Biochemist: The target is a DUF3168 domain-containing protein: MDEVFWALLSGSSAVQSLVGERIFWGIAPQSAGLPYLVLNIISATDNPHMQGAGGFFQYRVQVDSYGADRSAARTLSRAVRGEINGTRAGEIRLILFDAEREIFESGADGRPFRISQDYIVTWRPDHG

The starting antibody Fv, with heavy (HC) and light (LC) chains each numbered sequentially, is: VH: EVKLLESGGGLVQPGGSQKLSCAASGFTAKYPIISWVRQAPGKGLEWIGEIVTLNGKTNYTPSLKDKFIISRDNAKNTLYLQMSKVRSEDTALYYCARRGRPGLEYWGQGTTLTVSS VL: DIVMTQAAFSNPVTLGTSASISCRSSKSLTGSNGYGNFYWYLQKPGQSPQLLIYQVSKRFSGVPDRFSSSGSGTDFTLRISRVEAEDVGVYYCAQRSAVLLTFGGGTKLEIK

Backbone model:
């Protein structure tokens, strides 16, 4: 799911024009310049569905858009949503936007603005 | 093992058209991002563009956008570089390369296009 | 567009000594701590290019630790300690801070 999800964002001209390759799984490097994306898999469930034993996985993927101000974070979050929401491709059966929240980062001065989006990724694994 | 094999090069007359192929295999991910890069004789590397094979989206060097069309056939695991109205400046070795998180990790051997007057 | 500038030749080096190759970008590629979408590639004679360095200073898998890279802003340097005969070739810097991937003109490493 990792490489395919990364490829969707990394191949997007809208996203790339804002962050370049500043797309990080887990934690951004402390030195990362703004704006950037941080991706996290929050949960994964195996769902052996009524369509037979082949089932599918559902992942909740959190996409955090960090900007130097609220407008930059909002622009990035909209570019991400515009790119990936509704995607059906390859093993991705469907990506749906689920929730969004604006998060005020605590810590040192110059805190970046963060908009956190949750996407539900329905994934059909290949058969062996 | 990851393999990329370019083909379709050869001799082409000025003003002609040519289509290069890149056969891809051995990738862990089914739908890689593949770049085309060229190198004129005695010159440096020039990125032409890339394709996201999952959804067919392409990105190009802006000055080359009108000359080249990148496409794919996922059933054949093959990428294409279509070029039109070729000129002597298009004489080059053409590579396909896979873009991953570290960059262009895997490169083919290249195929030579020669544009003769 | 971001222009990447390299000298076409390095000073010839003696085997076993150190070499440095410089690259300059027309725009800043990094934040204050040097993190950025900056790369080094090597093209050995008669071979396809190979990735050496990414994210300014990270060595790609299989690259010997005698290769190191540093830099920030617009100025970047590849260092090769204890140069070996197999290091001969053309070194390209590259950047991808946005959609466009651009290469420098390449620097040929020569052995005395």
């Amino acid at each position: 799911m990792d490489e395919v999800f990364w490829a969707l964002l990394s191949g997007s001209s809208a996203v790339q024009s804002l962050v370049g390759e500043r797309i990080f799984w887990g934690i951004a490097p402390q030195s990362a310049g703004l704006p950037y994306l941080v991706l996290n898999i929050i949960s994964a469930t195996d769902n052996p569905h009524m369509q037979g034993a082949g089932g599918f996985f559902q992942y909740r993927v959190q996409v955090d858009s960090y900007g130097a101000d609220r407008s930059a974070a909002r622009t990035l979050s909209r570019a991400v949503r515009g790119e990936i929401n509704g995607t059906r491709a390859g093993e991705i059966r469907l990506i749906l936007f689920d929730a969004e929240r604006e998060i005020f980062e605590s810590g040192a001065d110059g805190r970046p603005f963060r908009i956190s989006q949750d996407y539900i990724v329905t994934w059909r694994p290949d058969h062996g | 093992e990851v393999k990329l094999l370019e083909s379709g090069g050869g001799l082409v007359q000025p003003g002609g058209s040519q289509k290069l192929s890149c056969a891809a295999s051995g990738f862990t991910a089914k739908y890689p991002i593949i770049s085309w890069v060229r190198q004129a004789p005695g010159k440096g590397l020039e990125w032409i563009g890339e394709i996201v094979t999952l959804n067919g989206k392409t990105n190009y060097t802006p000055s080359l956008k009108d000359k080249f069309i990148i496409s794919r056939d996922n059933a054949k695991n093959t990428l294409y570089l279509q070029m039109s109205k070729v000129r002597s400046e298009d004489t080059a070795l053409y590579y396909c390369a896979r873009r991953g998180r570290p960059g262009l990790e895997y490169w083919g051997q290249g195929t030579t296009l020669t544009v003769s007057s | 567009d971001i222009v990447m500038t390299q000298a076409a030749f390095s000073n010839p080096v003696t085997l076993g000594t150190s070499a440095s190759i410089s690259c300059r970008s027309s725009k800043s590629l990094t934040g204050s701590n040097g993190y950025g979408n900056f790369y080094w590639y090597l093209q050995k004679p008669g071979q396809s290019p190979q990735l050496l360095i990414y994210q300014v200073s990270k060595r790609f898998s299989g690259v010997p630790d005698r290769f190191s890279s540093s830099g920030s802003g617009t100025d970047f340097t590849l260092r090769i300690s204890r140069v070996e005969a197999e290091d001969v070739g053309v070194y390209y810097c590259a950047q991808r801070s946005a959609v466009l991937l651009t290469f420098g003109g390449g620097t040929k490493l020569e052995i005395k």

Structural biologist: All the structures and outcomes here come from computer predictions, not measurements.

Biochemist: What do HC N55F and LC R96K do?

Structural biologist: The candidate ranks far worse than the start. LC Arg96 originally forms a salt bridge with target Glu21, while HC Asn55 grazes target Leu8 and Glu83. Lysine may miss arginine's geometry, or phenylalanine may crowd its neighbours, but no reliable structure emerges to distinguish these possibilities.

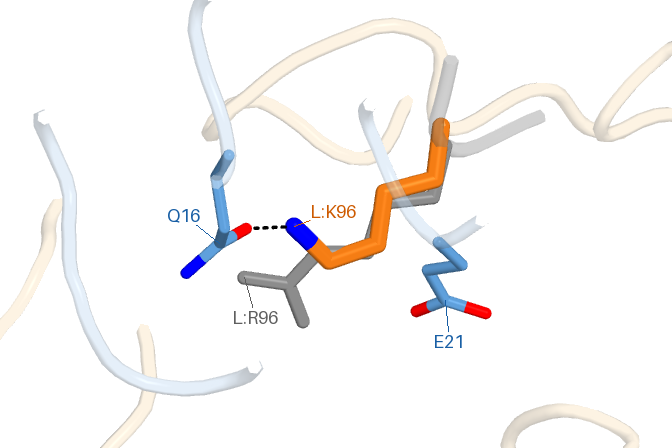
LC R96K near target Gln16 and Glu21, with the old side chain gray, the new one orange and target residues blue. Dashes in these pictures mark polar contacts in a single prediction; the text counts only contacts that most of the models share.

Biochemist: And HC R101D, in CDR-H3?

Structural biologist: It ranks about level, so the start remains the running best. Arginine packs against target Trp6 and hydrogen-bonds to the Ile23 backbone; aspartate only brushes them. New contacts from HC Lys30 and Tyr31 to target Glu91, and from Tyr31 to target Val4, may compensate.

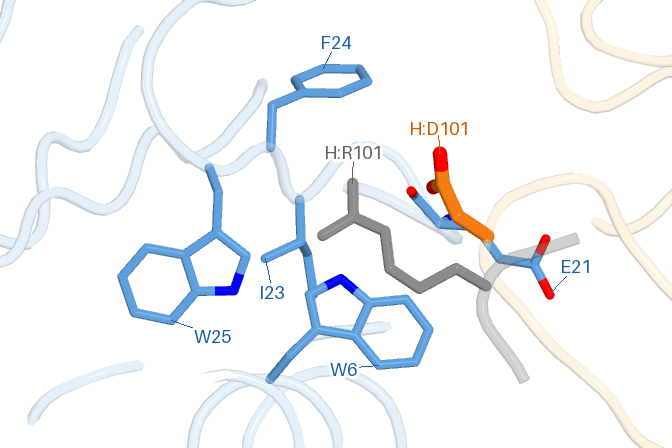
HC R101D near target Trp6, Glu21 and Ile23.

Biochemist: What about HC K30H with HC R99I?

Structural biologist: The calculation strongly disfavors them. HC Lys30 pairs with target Asp126, while HC Arg99 pairs with target Glu21 and hydrogen-bonds to the Ser10 backbone. Removing two positive charges facing acids is plausibly costly, though the candidate cannot be placed with confidence.

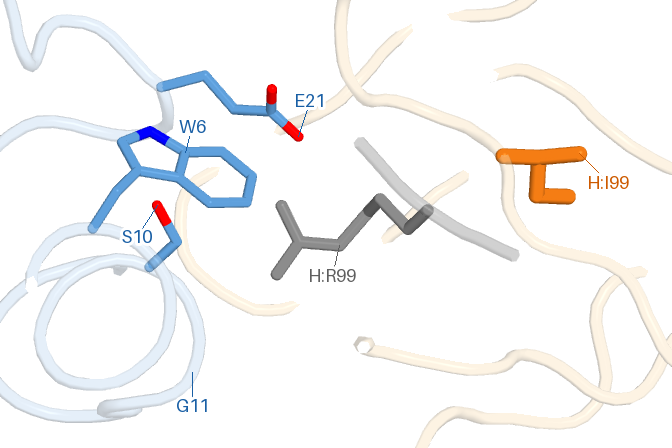
HC R99I, laid onto the earlier pose, near target Trp6, Ser10 and Glu21.

Biochemist: How does HC P32Y fare?

Structural biologist: It is predicted to bind better and becomes the running best. This CDR-H1 proline has no steady contact, whereas tyrosine reaches target Glu3. HC Tyr31 gains packing on target Val4 and a hydrogen bond to Glu91, and HC Ile33 meets target Ser10, though some other packing is lost. Replacing proline may let the loop settle differently.

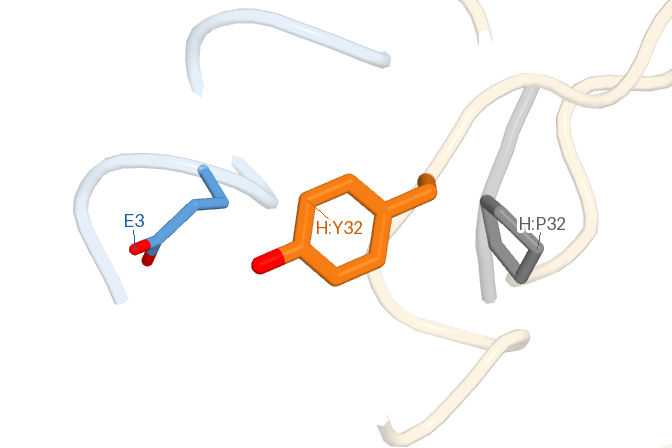
HC P32Y beside target Glu3.

Biochemist: On that background, what of HC Y31K and LC Y35Q?

Structural biologist: Predicted binding hardly moves, and neither is kept. HC Lys31 retains the packing on target Val4 but lacks the Glu91 hydrogen bond. LC Gln35 trades tyrosine's packing on target Arg22 and Phe24 for a hydrogen bond to the Ser31 backbone, so gains and losses may cancel.

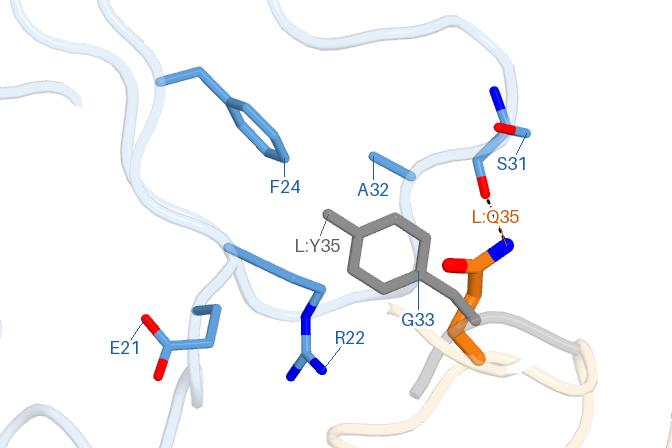
LC Y35Q near target Arg22, Phe24 and Ser31.

Biochemist: And HC I33F with LC F38L?

Structural biologist: This candidate is predicted to bind much worse. HC Ile33 lies against target Ala7 and Ser10, where a helix may leave little room for a ring. LC Phe38 has no steady target contact but could support the antibody's loops. Without a dependable structure, either change could be responsible.

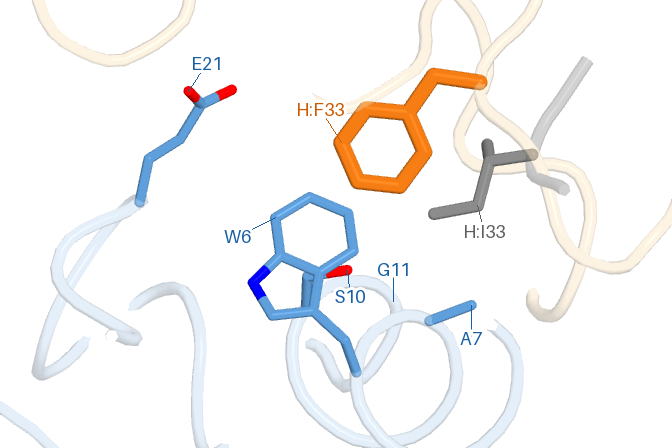
HC I33F near target Trp6, Ala7 and Ser10.

Biochemist: What happens with HC Y31H and HC N59L?

Structural biologist: They roughly tie with the running best, which stays. Histidine, another polar ring, preserves the packing on target Val4 and the hydrogen bond to Glu91. Leucine exchanges asparagine's hydrogen bond to the target Gly11 backbone for packing on Ser13. Elsewhere, HC Leu54 gains contacts while LC Asn37 and Val99 lose some.

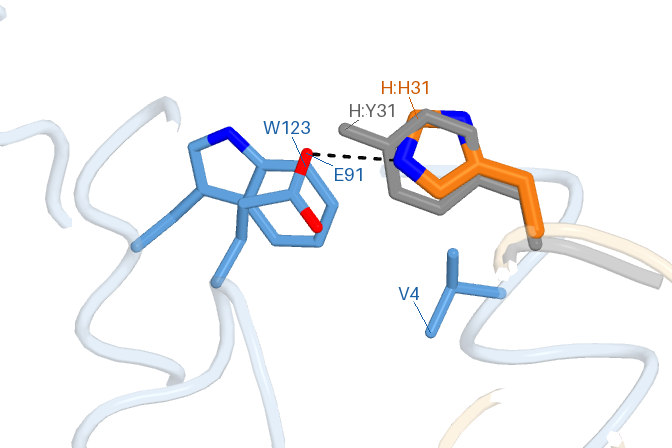
HC Y31H near target Val4 and Glu91.

Biochemist: How about LC N33I and LC V99L?

Structural biologist: Together they are predicted to destabilize the complex. Isoleucine's side chain cannot reproduce asparagine's hydrogen bond to the target Ser31 backbone. Leucine keeps valine's contacts with target Ser13 and Gln16 but loses Gly11, as does HC Asn59. The lost backbone hydrogen bonds may explain the decline.

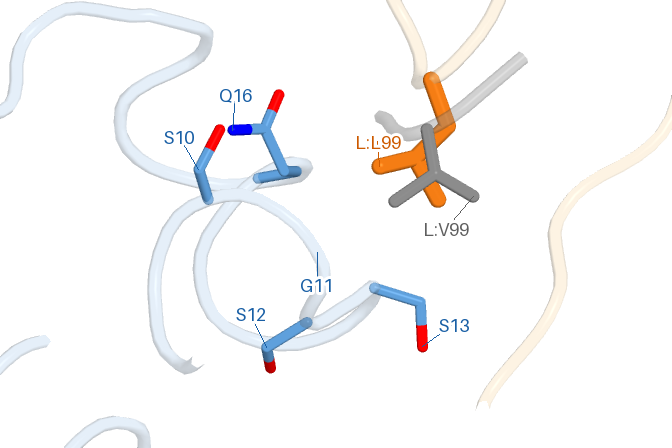
LC V99L near target Gly11, Ser13 and Gln16.

Biochemist: And LC V56I with LC S97D?

Structural biologist: The calculation favors the pair, and both carry forward. Neither position touches the target steadily, before or after. LC Ala98 gains packing on target Gln16 while LC Asn37 loses target Gly20. An indirect adjustment of CDR-L3 is possible, but the contacts don't clearly explain the gain.

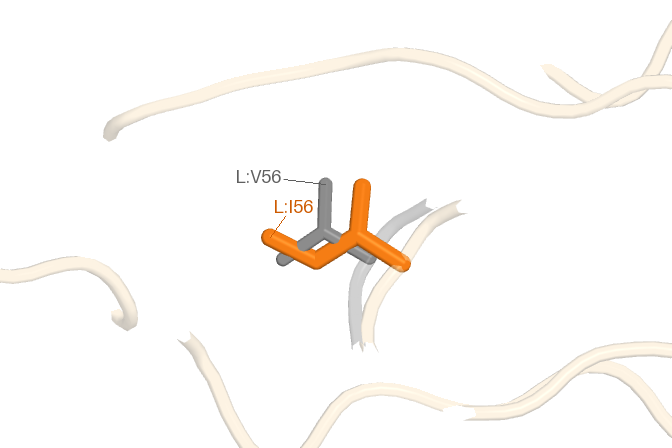
LC V56I, with no target residue close enough to draw.

Biochemist: What do HC G100W and LC A98L give?

Structural biologist: They rank far below the running best. HC Gly100 skims target Trp6, and LC Ala98 rests against target Gln16 and Ser17. Both changes add bulk where space may be tight, although there is no trustworthy model of the new complex to show a clash.

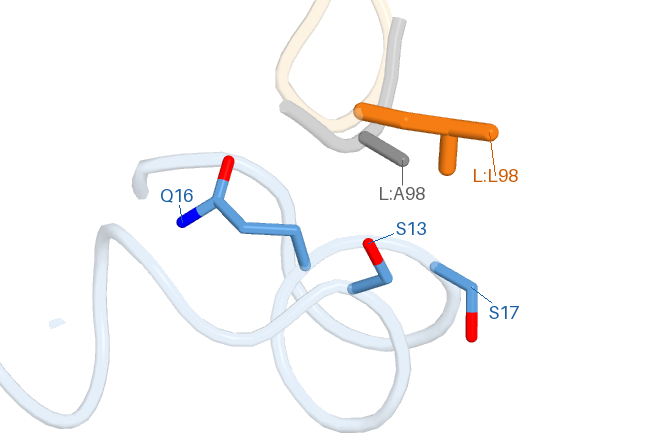
LC A98L near target Ser13, Gln16 and Ser17.

Biochemist: What about HC K57V and LC Y35W?

Structural biologist: The candidate is predicted to bind worse. Valine removes lysine's salt bridge with target Glu83. Tryptophan keeps tyrosine's contact with target Arg22 and adds Val19 and Gly20, while LC Ala98 loses target Ser17. The broader ring apparently doesn't offset those losses.

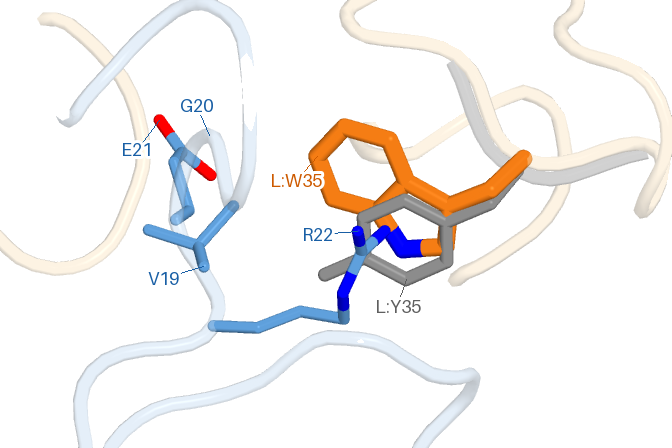
LC Y35W near target Val19, Gly20 and Arg22, with the old binder laid onto the new pose.

Biochemist: And HC K57I with LC N33D?

Structural biologist: That pair is disfavored by the calculation. LC Asp33 swaps hydrogen bonds to the backbone of target Ser31 and Ala32 for one to Gly33 and a salt bridge with Arg22. HC Ile57, however, only grazes target Glu83. Both candidates lacking HC Lys57 decline, suggesting its charge matters, though neither isolates it.

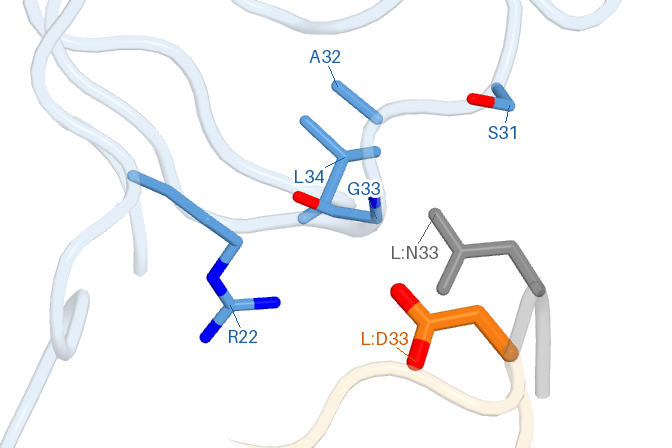
LC N33D near target Arg22, Ser31 and Gly33.

Biochemist: How do LC T30D and LC G31I fare?

Structural biologist: They are predicted to stabilize the complex and join the running best. Neither position holds a steady target contact in either form, so contacts offer no explanation. Replacing a flexible glycine might stiffen CDR-L1, but the aspartate could equally contribute.

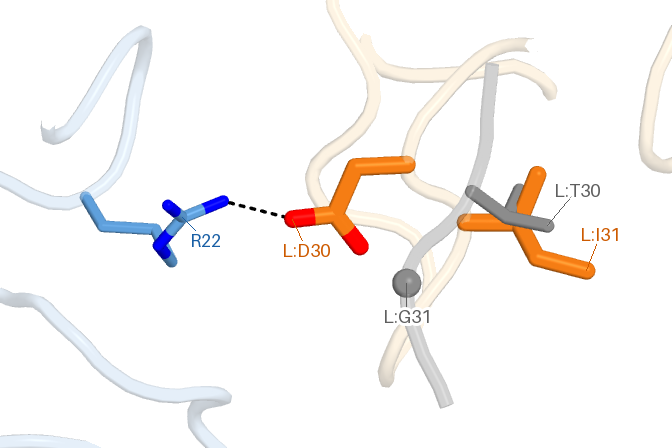
LC T30D and G31I, with target Arg22.

Biochemist: And LC D30E?

Structural biologist: The ranking is essentially unchanged, so aspartate stays. Neither acid contacts the target steadily. LC Asn33 loses its contacts with target Ser31, and LC Tyr35 loses target Phe24, at no evident cost.

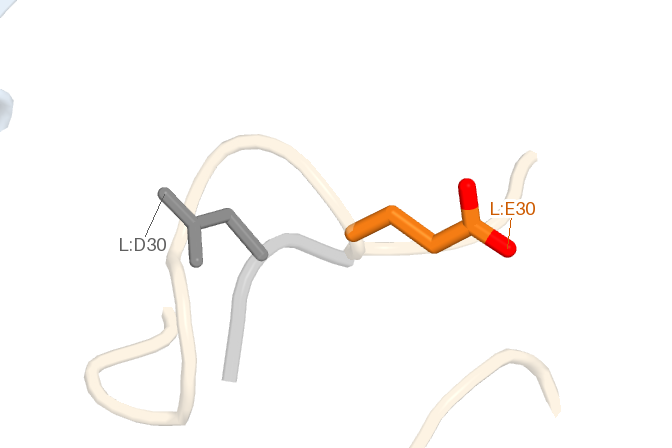
LC D30E, with the old binder laid onto the new pose and no target residue close enough to draw.

Biochemist: Which design is best overall?

Structural biologist: The one carrying HC P32Y and LC T30D, G31I, V56I and S97D. It ranks far better than the start, with moderate confidence in its predicted interface: VH: EVKLLESGGGLVQPGGSQKLSCAASGFTAKYYIISWVRQAPGKGLEWIGEIVTLNGKTNYTPSLKDKFIISRDNAKNTLYLQMSKVRSEDTALYYCARRGRPGLEYWGQGTTLTVSS VL: DIVMTQAAFSNPVTLGTSASISCRSSKSLDISNGYGNFYWYLQKPGQSPQLLIYQISKRFSGVPDRFSSSGSGTDFTLRISRVEAEDVGVYYCAQRDAVLLTFGGGTKLEIK

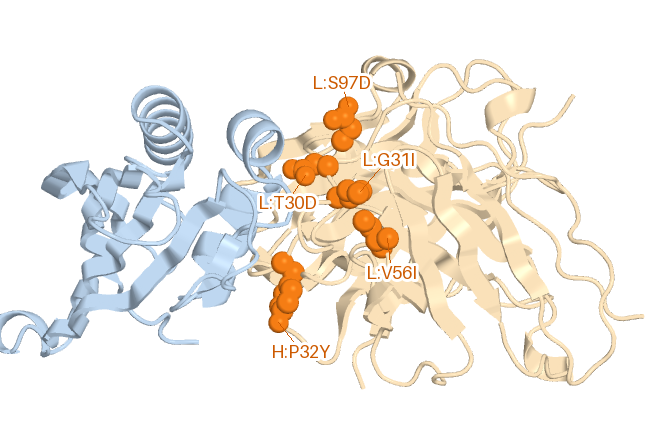
The whole final complex, with the target pale blue, the binder pale orange and changed side chains as orange spheres.

Biochemist: So what does this target want from a binder?

Structural biologist: The predictions favor compact side chains against its helices: HC Ile33 and Val52 around target Ala7, and LC Ala98 and Val99 around target Gln16. They also favor positive charges facing its acids, with HC Lys57 at target Glu83 and HC Lys30 at target Glu91 and Asp126. HC Arg99 and Asn59 supply backbone hydrogen bonds, and LC Asn37 and Tyr39 give target Glu21 polar partners.

Tyrosine is favored over proline at HC position 32, although its contact with target Glu3 is not evident in the final model. The other retained changes lie outside steady contact. HC positions 31, 59 and 101 and LC position 35 tolerate some substitution.

The predictions argue against enlarging HC Ile33, HC Gly100 or LC Ala98, and against replacing HC Lys30, Lys57 or Arg99, or LC Asn33 or Arg96. Each warning rests on paired changes, so individual blame remains uncertain.